# Side-chain changes in a minibinder against a CopG family transcriptional regulator

The target, a bacterial CopG family transcriptional regulator: MAKKVTISIPDMLHEKLETWRESFNLSKMFQDAVVEAIQRKEEFQKRIREDLDLGQIIERLRSEKMQSETNSLEAGKNDGIRWAKTAHYDDLQYALHWSDLENAAKDSILGHYFTTNASLSRLLQSNTYCDPKYALSYLNGWKQGVEQFWEEIREKL

The starting design, a 65-residue minibinder: SPENQDLSGMSKAELEKRMDLSRMPRDLILGYAQAKGEDQTPEAKAKVQMFENVMARTSAALAAH

Computed backbone of the complex, before any changes:
């Protein structure tokens, strides 16, 4: 059984639609537009993932090489850039406005990433990153990396 | 090392922030270990316990304020 969606439109547009009602299948037009918008979001994410197969391997190896010799802020920035390159547009926008760093593991959108990221796990489990402020520095760096990637690409969208 | 950090110079506000921040790495390490099915290993338990010790020391310092 199909679900119904209700939208509000300006009175003037409604009057014009009534004039041309027989020319339009509004339900079909709406469904086609929504399907296309969803497909564009999904294809953008897939394209980013596929373009970065070799690049992701190289970036991962560089990040792991740096973990034993660099501070948590820089490690976070590198991971944030890597994540942003493969994120859905909506998830990227969410992360740009996200600031509840203390609840990163529990975040409904980002928590899965932070609890499965091997790079983060190694940094937090090492003696160098046992101080609670290093976890905060990592997450601040992560957000800076996402922001840096966004600033680099935003005018090209 | 966070278990041995000198807390005597910290204000109440600094200790409260330290308490709040200690929950985050504990939760992250535990969550990662649970996702891998490794949360019962000695290594995972030791790291979680380290941050729990930081929380316990910080709580004791707050109680002295």
């Amino acid at each position: 059984m199909a679900k119904k969606v209700t939208i509000s439109i300006p009175d003037m547009l409604h009057e014009k639609l009534e004039t041309w009602r027989e020319s339009f299948n509004l339900s079909k037009m709406f469904q086609d537009a929504v399907v296309e918008a969803i497909q564009r979001k999904e294809e953008f994410q897939k394209r980013i993932r596929e373009d970065l197969d070799l690049g992701q391997i190289i970036e991962r190896l560089r990040s792991e090489k740096m973990q034993s010799e660099t501070n948590s802020l820089e490690a976070g920035k590198n991971d944030g850039i890597r994540w942003a390159k493969t994120a859905h547009y909506d998830d990227l926008q969410y992360a740009l406005h996200w600031s509840d760093l203390e609840n990163a593991a529990k975040d409904s959108i980002l928590g899965h990433y932070f609890t499965t990221n091997a790079s983060l796990s190694r940094l937090l489990q090492s003696n160098t990153y046992c101080d609670p402020k290093y976890a905060l520095s990592y997450l601040n760096g992560w957000k800076q990396g996402v922001e840096q990637f966004w600033e680099e690409i935003r005018e090209k969208l | 090392s966070p278990e041995n950090q000198d807390l005597s110079g910290m204000s109440k506000a600094e200790l409260e922030k330290r308490m709040d921040l200690s929950r985050m790495p504990r939760d992250l390490i535990l969550g990662y270990a649970q996702a891998k099915g490794e949360d019962q290993t000695p290594e995972a338990k030791a790291k979680v316990q380290m941050f729990e010790n930081v929380m316990a020391r910080t709580s004791a310092a707050l109680a002295a304020h």

The site was a mostly helical surface running from Leu101 to Leu139 of the target. Its nonpolar core included Ala105, Leu120, Leu124, Pro132 and Leu136. Around this lay the charged Glu102 and Lys106, a polar stretch including Thr115, Ser121 and Gln125, and a loop from Tyr129 to Asp131. The binder covered the core with its first helix, while its second helix and N-terminal segment reached the loop.

Each trial was compared with the parent, meaning the best design up to that point. All structures and effects on binding described here came from computation, not from experiment.

## Trial 1: Leu21Ile and Ile29His

Leu21Ile with Ile29His ranked lower than the starting design. Both sat in the binder's first helix, Leu21 against target Leu136 and Ile29 against target Leu124 and Gln125. The variant could not be placed reliably. A polar ring beside Leu124 or altered branching beside Leu136 may have spoiled the fit, but the effects were not separable.

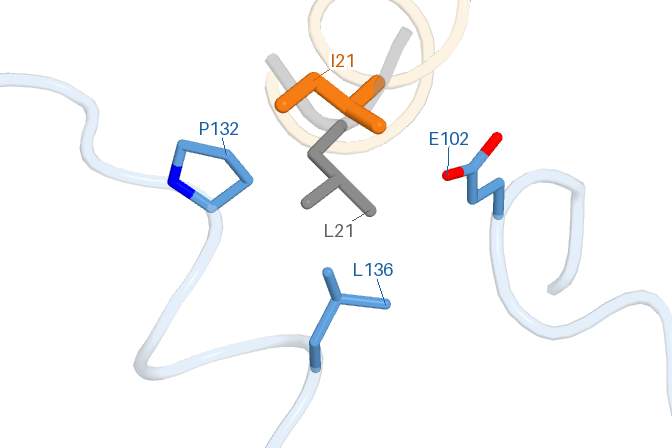
Leu21Ile, with the old side chain in gray, the new one in orange, and target Glu102, Pro132 and Leu136 in blue. Throughout, dashed lines are the polar contacts of just the one model drawn; the text follows the consensus of the predictions, so the two can differ.

## Trial 2: Tyr32His

Tyr32His was predicted to be harmless but no improvement, so the parent stayed. The tyrosine, in the first helix, had lain along target Thr115 to Ala118 and Ser121, with a main-chain hydrogen bond to Thr115. Histidine kept most of that footprint and hydrogen-bonded to the backbone of Phe114 and Thr115. A smaller polar ring apparently served this polar stretch equally well.

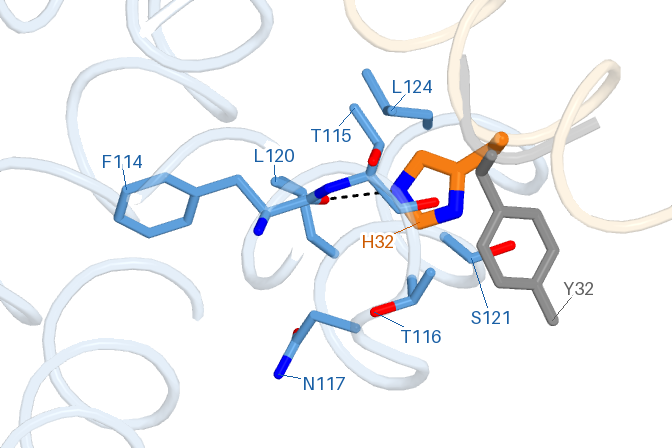
Tyr32His beside target Phe114, Thr115, Thr116, Asn117 and Ser121.

## Trial 3: Tyr32Val and Ala35Leu

Combining Tyr32Val with Ala35Leu made the design far less likely to bind, by the model. Binder Ala35 had only grazed target Thr115 and Thr116, residues that Tyr32 also covered. No dependable complex emerged. Leucine may have been too large for that gap, or β-branched valine a poor fit in the helix.

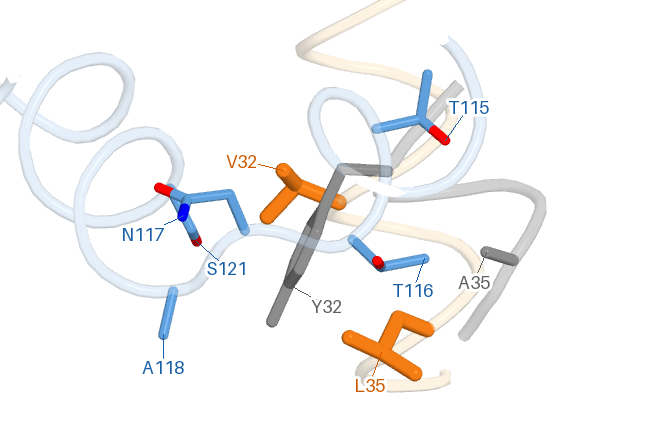
Tyr32Val and Ala35Leu near target Thr115, Thr116, Asn117 and Ser121.

## Trial 4: Asp27Leu and Phe51Tyr

The pair Asp27Leu and Phe51Tyr was expected to hurt. Binder Asp27 had formed a salt bridge with target Lys106, and Phe51, in the second helix, had rested against target Cys130 and Pro132. The new arrangement was uncertain, but leucine cannot pair with a charge, and tyrosine adds a hydroxyl to a largely nonpolar contact. Either could have been the cost.

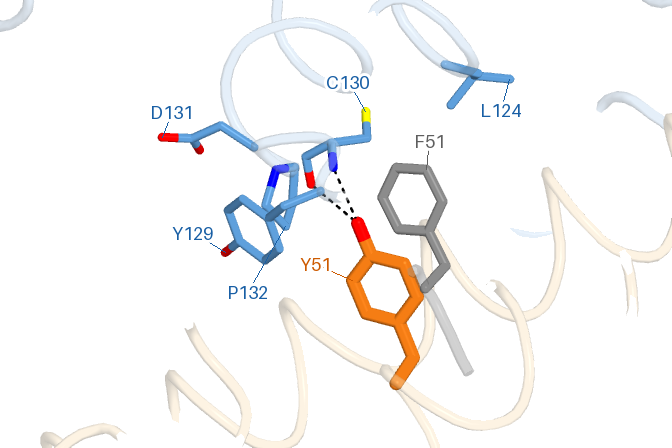
Phe51Tyr with target Tyr129, Cys130, Asp131 and Pro132.

## Trial 5: Asp20Arg and Tyr32Lys

With Asp20Arg and Tyr32Lys, the design ranked worse. Binder Asp20 had sat near the like charge of target Glu102, while Tyr32 covered the stretch around target Thr115. Both first-helix positions now carried long, positive side chains. Without a trustworthy model of the complex, the contacts could not say which was responsible.

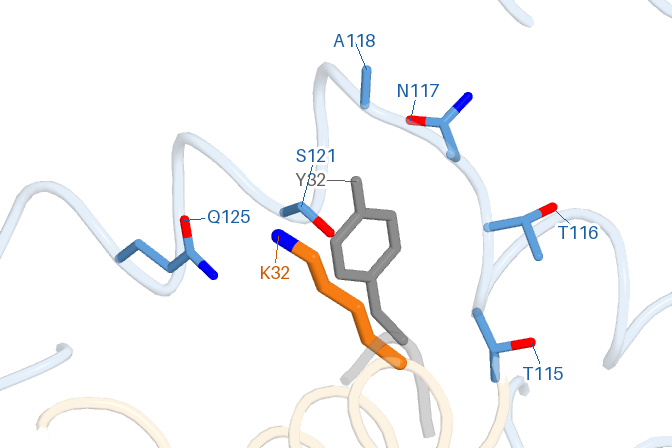
Tyr32Lys among target Thr115, Thr116, Asn117, Ser121 and Gln125.

## Trial 6: Leu28Phe and Tyr32Ser

Leu28Phe together with Tyr32Ser was predicted to be very harmful. Binder Leu28 had nestled among target Ala105, Phe114, Leu120 and Leu124, a hydrophobic recess where a rigid phenyl ring might not fit. Serine also removed the aromatic ring from position 32. The variant found no convincing position on the target, so crowding at 28 remained a guess.

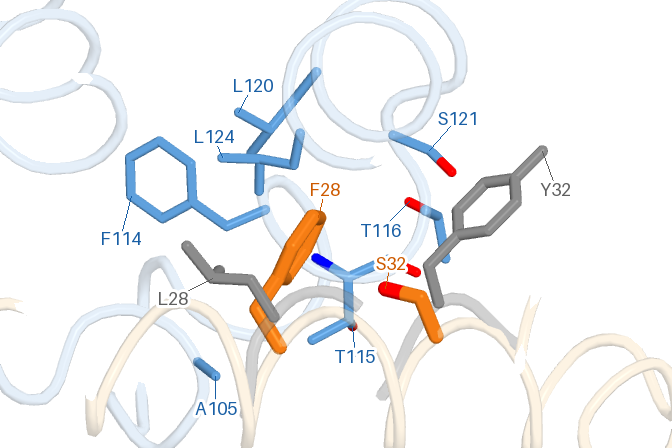
Leu28Phe and Tyr32Ser laid onto the parent's pose, with target Ala105, Phe114, Thr115, Leu120 and Leu124.

## Trial 7: Pro25Met and Lys36Ile

Pro25Met with Lys36Ile ranked far higher, and both changes were carried forward. Binder Pro25 had touched target Pro132; methionine kept that contact and reached Leu124 and Cys130 as well. Position 36 made no lasting contact before or after. Binder Leu21 and Met24 also settled against Pro132, although Met24 left target Ala135 and Leu139, and binder Met50 left Cys130.

A flexible hydrophobic side chain filling more of the core would explain the gain, and removing a proline may have helped the first helix. An indirect contribution from Ile36 could not be excluded.

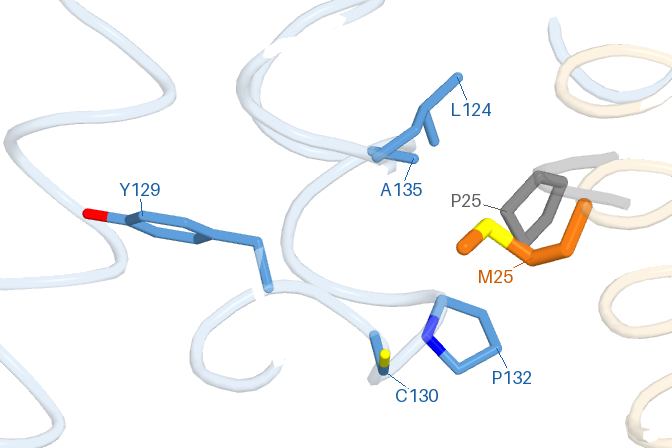
Pro25Met facing target Leu124, Cys130 and Pro132.

## Trial 8: Leu21Phe and Ala35Glu

Against the new parent, Leu21Phe plus Ala35Glu ranked far worse. Binder Leu21 had lain against target Glu102 and Pro132, and Ala35 just within reach of target Thr115 and Thr116. How the variant would sit was unresolved. Both changes added bulk close to the target, and glutamate added a charge, so either might have disturbed the helix's approach.

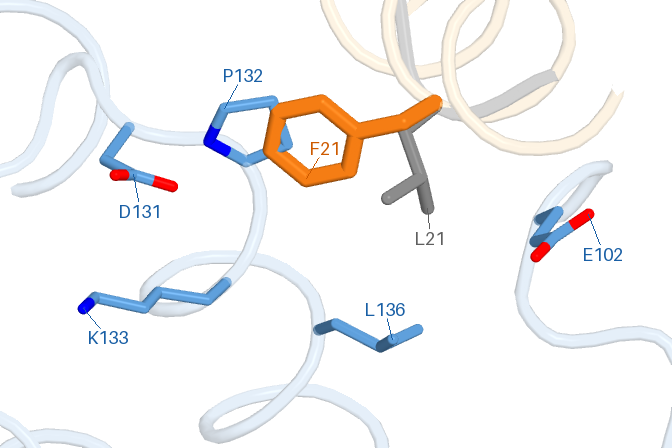
Leu21Phe superimposed on the parent's pose, near target Glu102, Pro132 and Leu136.

## Trial 9: Tyr32Val and Lys47Met

Tyr32Val and Lys47Met together were expected to hurt badly. Lys47, in the binder's second helix, had donated a hydrogen bond to the backbone of target Gln125, which methionine's side chain cannot do. Tyr32 had contacted target Thr115, Thr116 and Ser121. No reliable geometry was obtained, and although valine had now featured in two large setbacks, it had never been the only change.

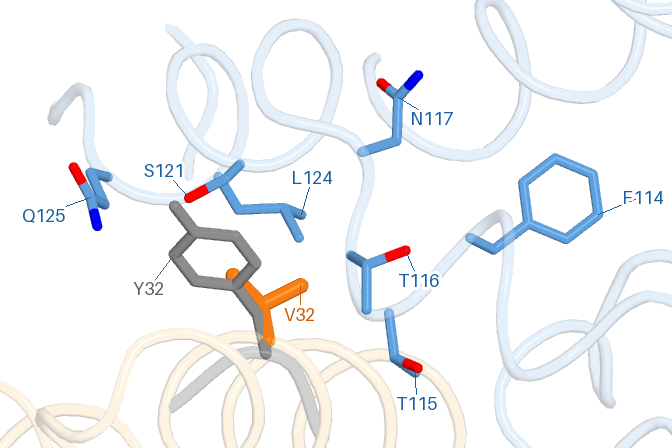
Tyr32Val overlaid on the parent's pose, beside target Thr115, Thr116, Ser121 and Gln125.

## Trial 10: Asp20Arg

On its own, Asp20Arg was predicted to be helpful, and it joined the parent. Where aspartate had faced target Glu102 with a like charge, arginine lay against it and formed a salt bridge, while binder Lys17 gave up its own bridge to that glutamate. Turning repulsion into attraction was the likely benefit, perhaps aided by binder Arg26 no longer sitting near target Lys106. In hindsight, this pointed to Tyr32Lys as the problem in trial 5, though the parent had since changed.

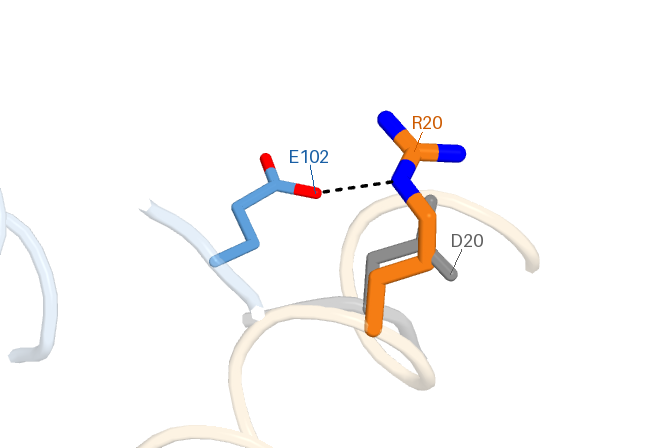
Asp20Arg next to target Glu102.

## Trial 11: Tyr32Thr

Tyr32Thr ranked about level with the parent and was not kept. Threonine gave up the tyrosine's contacts with target Thr115 and Thr116, retained Ser121 and picked up Gln125. Binder Met50 and Phe51 meanwhile met target Tyr129. The aromatic ring at 32 seemed dispensable, and β-branching alone looked an unlikely explanation for the valine results.

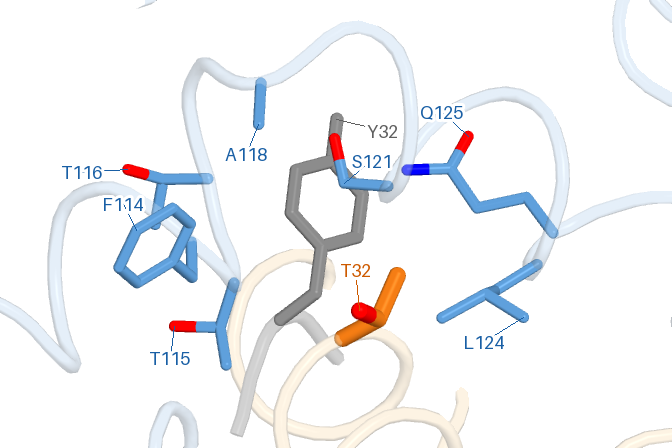
Tyr32Thr with target Thr115, Thr116, Ser121 and Gln125.

## Trial 12: Pro2Trp and Lys47His

Pro2Trp and Lys47His made the design more likely to bind, by the model, and this variant became the parent. Pro2, in the binder's N-terminal loop, had by then no stable hold on the target, whereas tryptophan lay against target Asp131 and Pro132. His47 still touched target Gln125 but lacked the lysine's hydrogen bonds to the backbone of Leu124 and Gln125. Binder Met50 replaced Met25 at target Cys130.

Indole rings stack well against proline, which made Trp2 the more plausible contributor, though this trial did not isolate it.

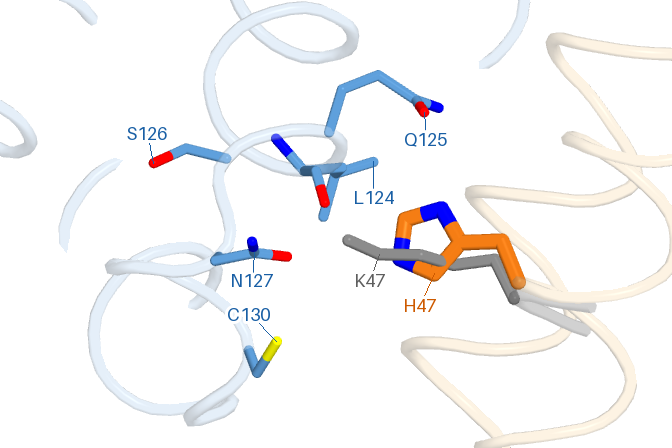
Lys47His near target Leu124, Gln125 and Cys130.

## Trial 13: Met24Tyr and Met25Pro

The variant carrying Met24Tyr and Met25Pro ranked far lower. Binder Met24 had contacted target Glu102 and Leu136, and Met25 had contacted target Leu124 and Pro132. The new complex was too uncertain to read. Restoring proline probably surrendered the reach gained in trial 7, but a stiff, bulky tyrosine at 24 could also have interfered.

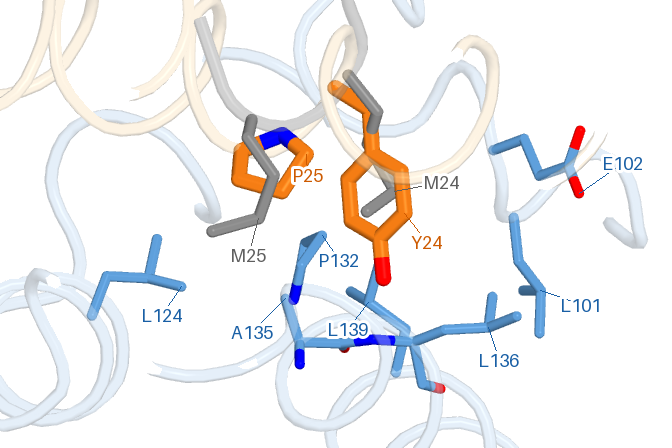
Met24Tyr and Met25Pro opposite target Glu102, Leu124, Pro132 and Leu136.

## Trial 14: Tyr32Ser

Tyr32Ser alone was predicted to make little difference, and the parent kept its tyrosine. Contacts with target Thr115, Thr116, Asn117 and Ser121 gave way to a hydrogen bond with Ser121. That so small a residue sufficed suggested that this polar edge rewarded coverage very little. It also shifted suspicion in trial 6 toward Leu28Phe.

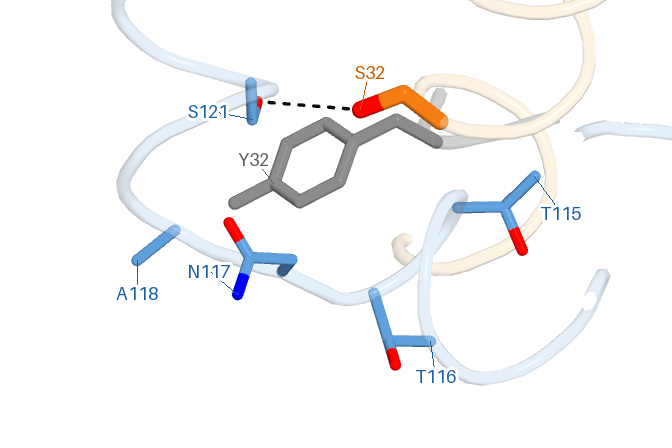
Tyr32Ser alongside target Thr115, Thr116, Asn117 and Ser121.

## Trial 15: Met25Trp and Tyr32Asn

Met25Trp with Tyr32Asn ranked far worse. Tryptophan kept the methionine's contacts with target Leu124 and Pro132 and spread to Cys130, Asp131 and Ala135. Asparagine traded much of the tyrosine's coverage for hydrogen bonds to target Ser121, Gln125 and the Thr115 backbone.

These local contacts did not explain the result. Elsewhere, however, binder Leu21 lost target Leu136 and binder His47 lost target Gln125, so the large indole may have wedged the surfaces apart.

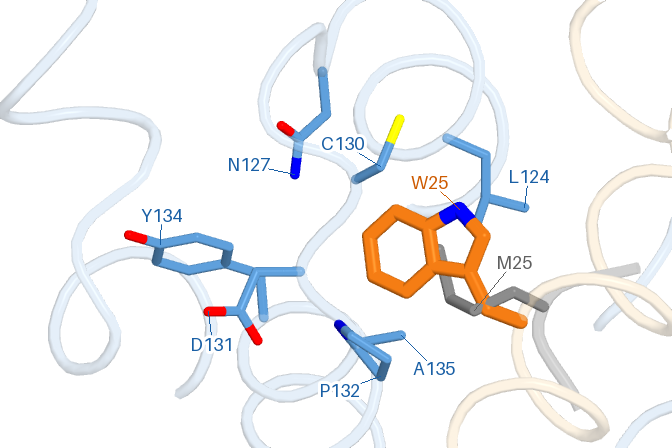
Met25Trp among target Leu124, Cys130, Asp131, Pro132 and Ala135.

## Trial 16: Asp27Pro and Phe51Leu

Asp27Pro and Phe51Leu were jointly predicted to be very harmful. Proline touched target Ala105 in place of the aspartate's contact with Lys106, and leucine failed to keep the phenylalanine's hold on target Cys130. Proline lacks both the negative charge and the backbone amide hydrogen, so it may have weakened the first helix while the shorter residue at 51 loosened the second helix's contact.

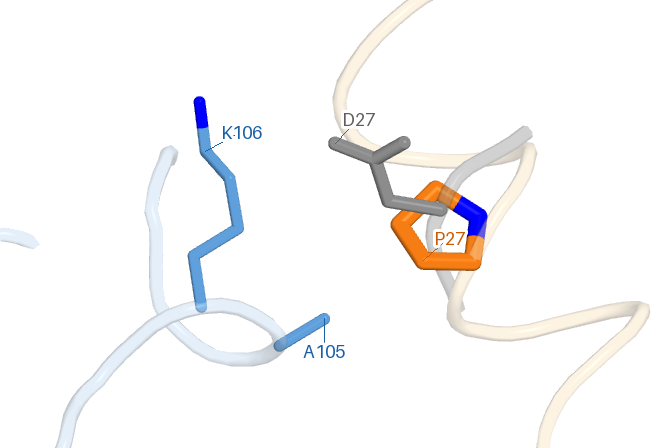
Asp27Pro beside target Ala105 and Lys106.

## Trial 17: Leu21Gln

Leu21Gln was expected neither to help nor to hurt, and was not carried forward. Glutamine preserved the leucine's contacts with target Glu102, Pro132 and Leu136 and added a hydrogen bond to Glu102. At this border between charged and nonpolar surface, the new bond may just have repaid the cost of partly burying an amide.

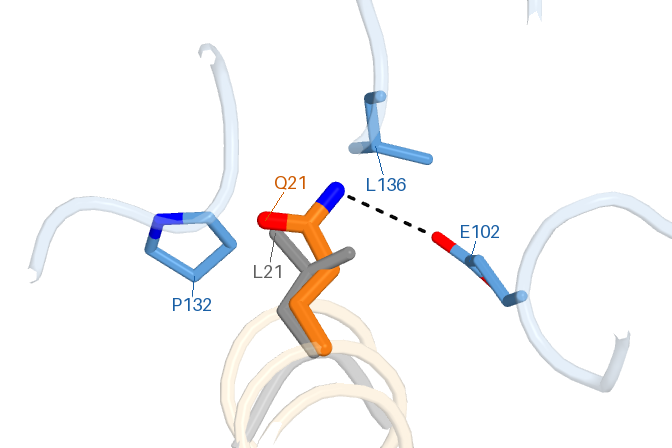
Leu21Gln with target Glu102, Pro132 and Leu136.

## Trial 18: Trp2Ser

Trp2Ser left the design far less likely to bind, by the model. Serine abandoned target Asp131 and Pro132 and hydrogen-bonded to Tyr129 instead. Binder Met50 and Phe51 both lost target Cys130, although Met25 regained it. This single change indicated that the tryptophan mattered, probably through its broad ring and perhaps by steadying the second helix against the target loop.

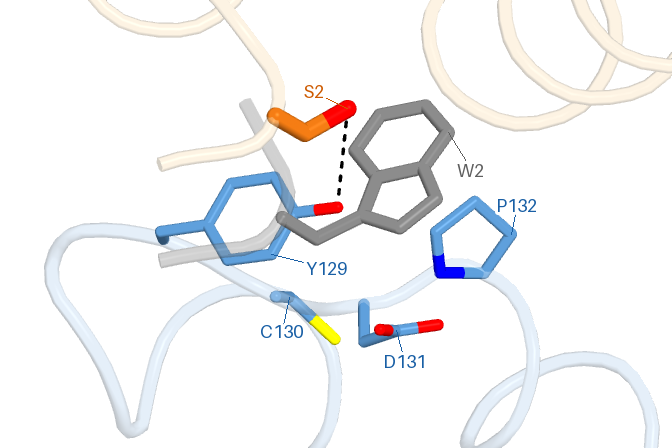
Trp2Ser near target Tyr129, Cys130, Asp131 and Pro132.

## Trial 19: Trp2Lys

Trp2Lys ranked lower than the parent. Lysine formed a salt bridge with target Asp131 but lost the tryptophan's contact with Pro132, and binder His47 and Met50 came away from target Gln125 and Cys130. The charge pair may explain why the drop was milder than with serine, yet it apparently could not replace the ring.

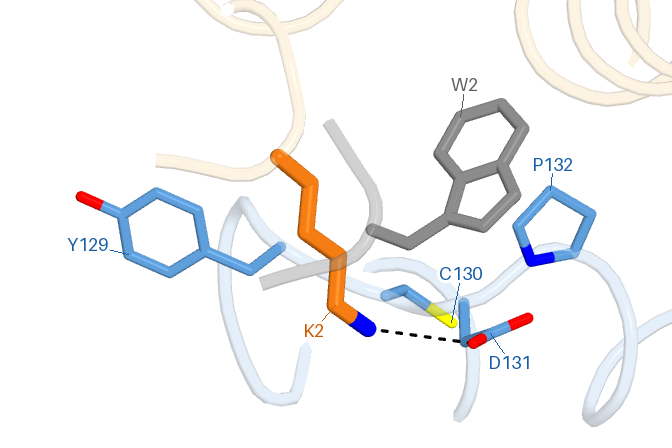
Trp2Lys beside target Tyr129, Cys130, Asp131 and Pro132.

## The final design

The best design was the one from trial 12, carrying Pro2Trp, Asp20Arg, Pro25Met, Lys36Ile and Lys47His. It ranked far higher than the start, and its interface was predicted with confidence.

Its sequence: SWENQDLSGMSKAELEKRMRLSRMMRDLILGYAQAIGEDQTPEAKAHVQMFENVMARTSAALAAH

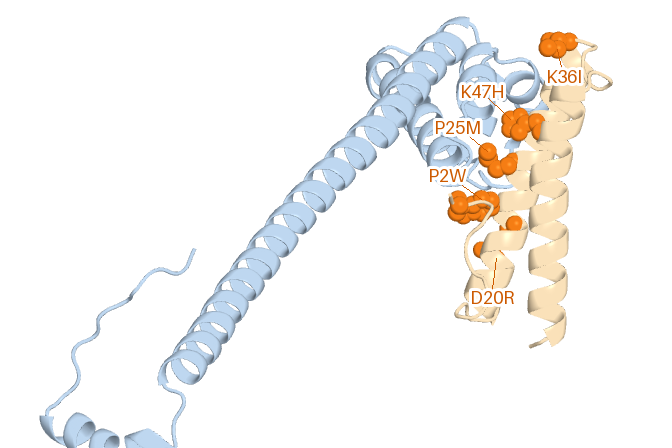
The whole final complex, with the target in pale blue, the binder in pale orange and the side chains that differ from the start as orange spheres.

## What this target wants from a binder

The clearest preferences came from single changes. The predictions favored tryptophan at binder position 2, against target Asp131 and Pro132, over serine or lysine, and arginine over aspartate at 20, opposite target Glu102. Position 32 accepted histidine, threonine or serine as readily as tyrosine, and 21 accepted glutamine, but the new hydrogen bonds there brought no predicted gain.

In the core, the predictions favored medium-sized hydrophobic side chains: binder Met24 on target Leu136, Met25 on Leu124 and Pro132, Leu28 on Ala105 and Leu120, and Ile29 on Leu124. Around them, binder Asp27 met target Lys106, His47 met Gln125, and Met50 and Phe51 covered Cys130.

Designs ranked worse with aromatic bulk at 21, 24, 25 or 28, proline at 25 or 27, larger residues at 35, or replacements for Asp27 and Phe51. All of these came in paired changes, so they are cautions rather than firm rules. Overall, the predictions favored aliphatic residues and methionine in the core, complementary charge at the rim and a large ring at the target loop.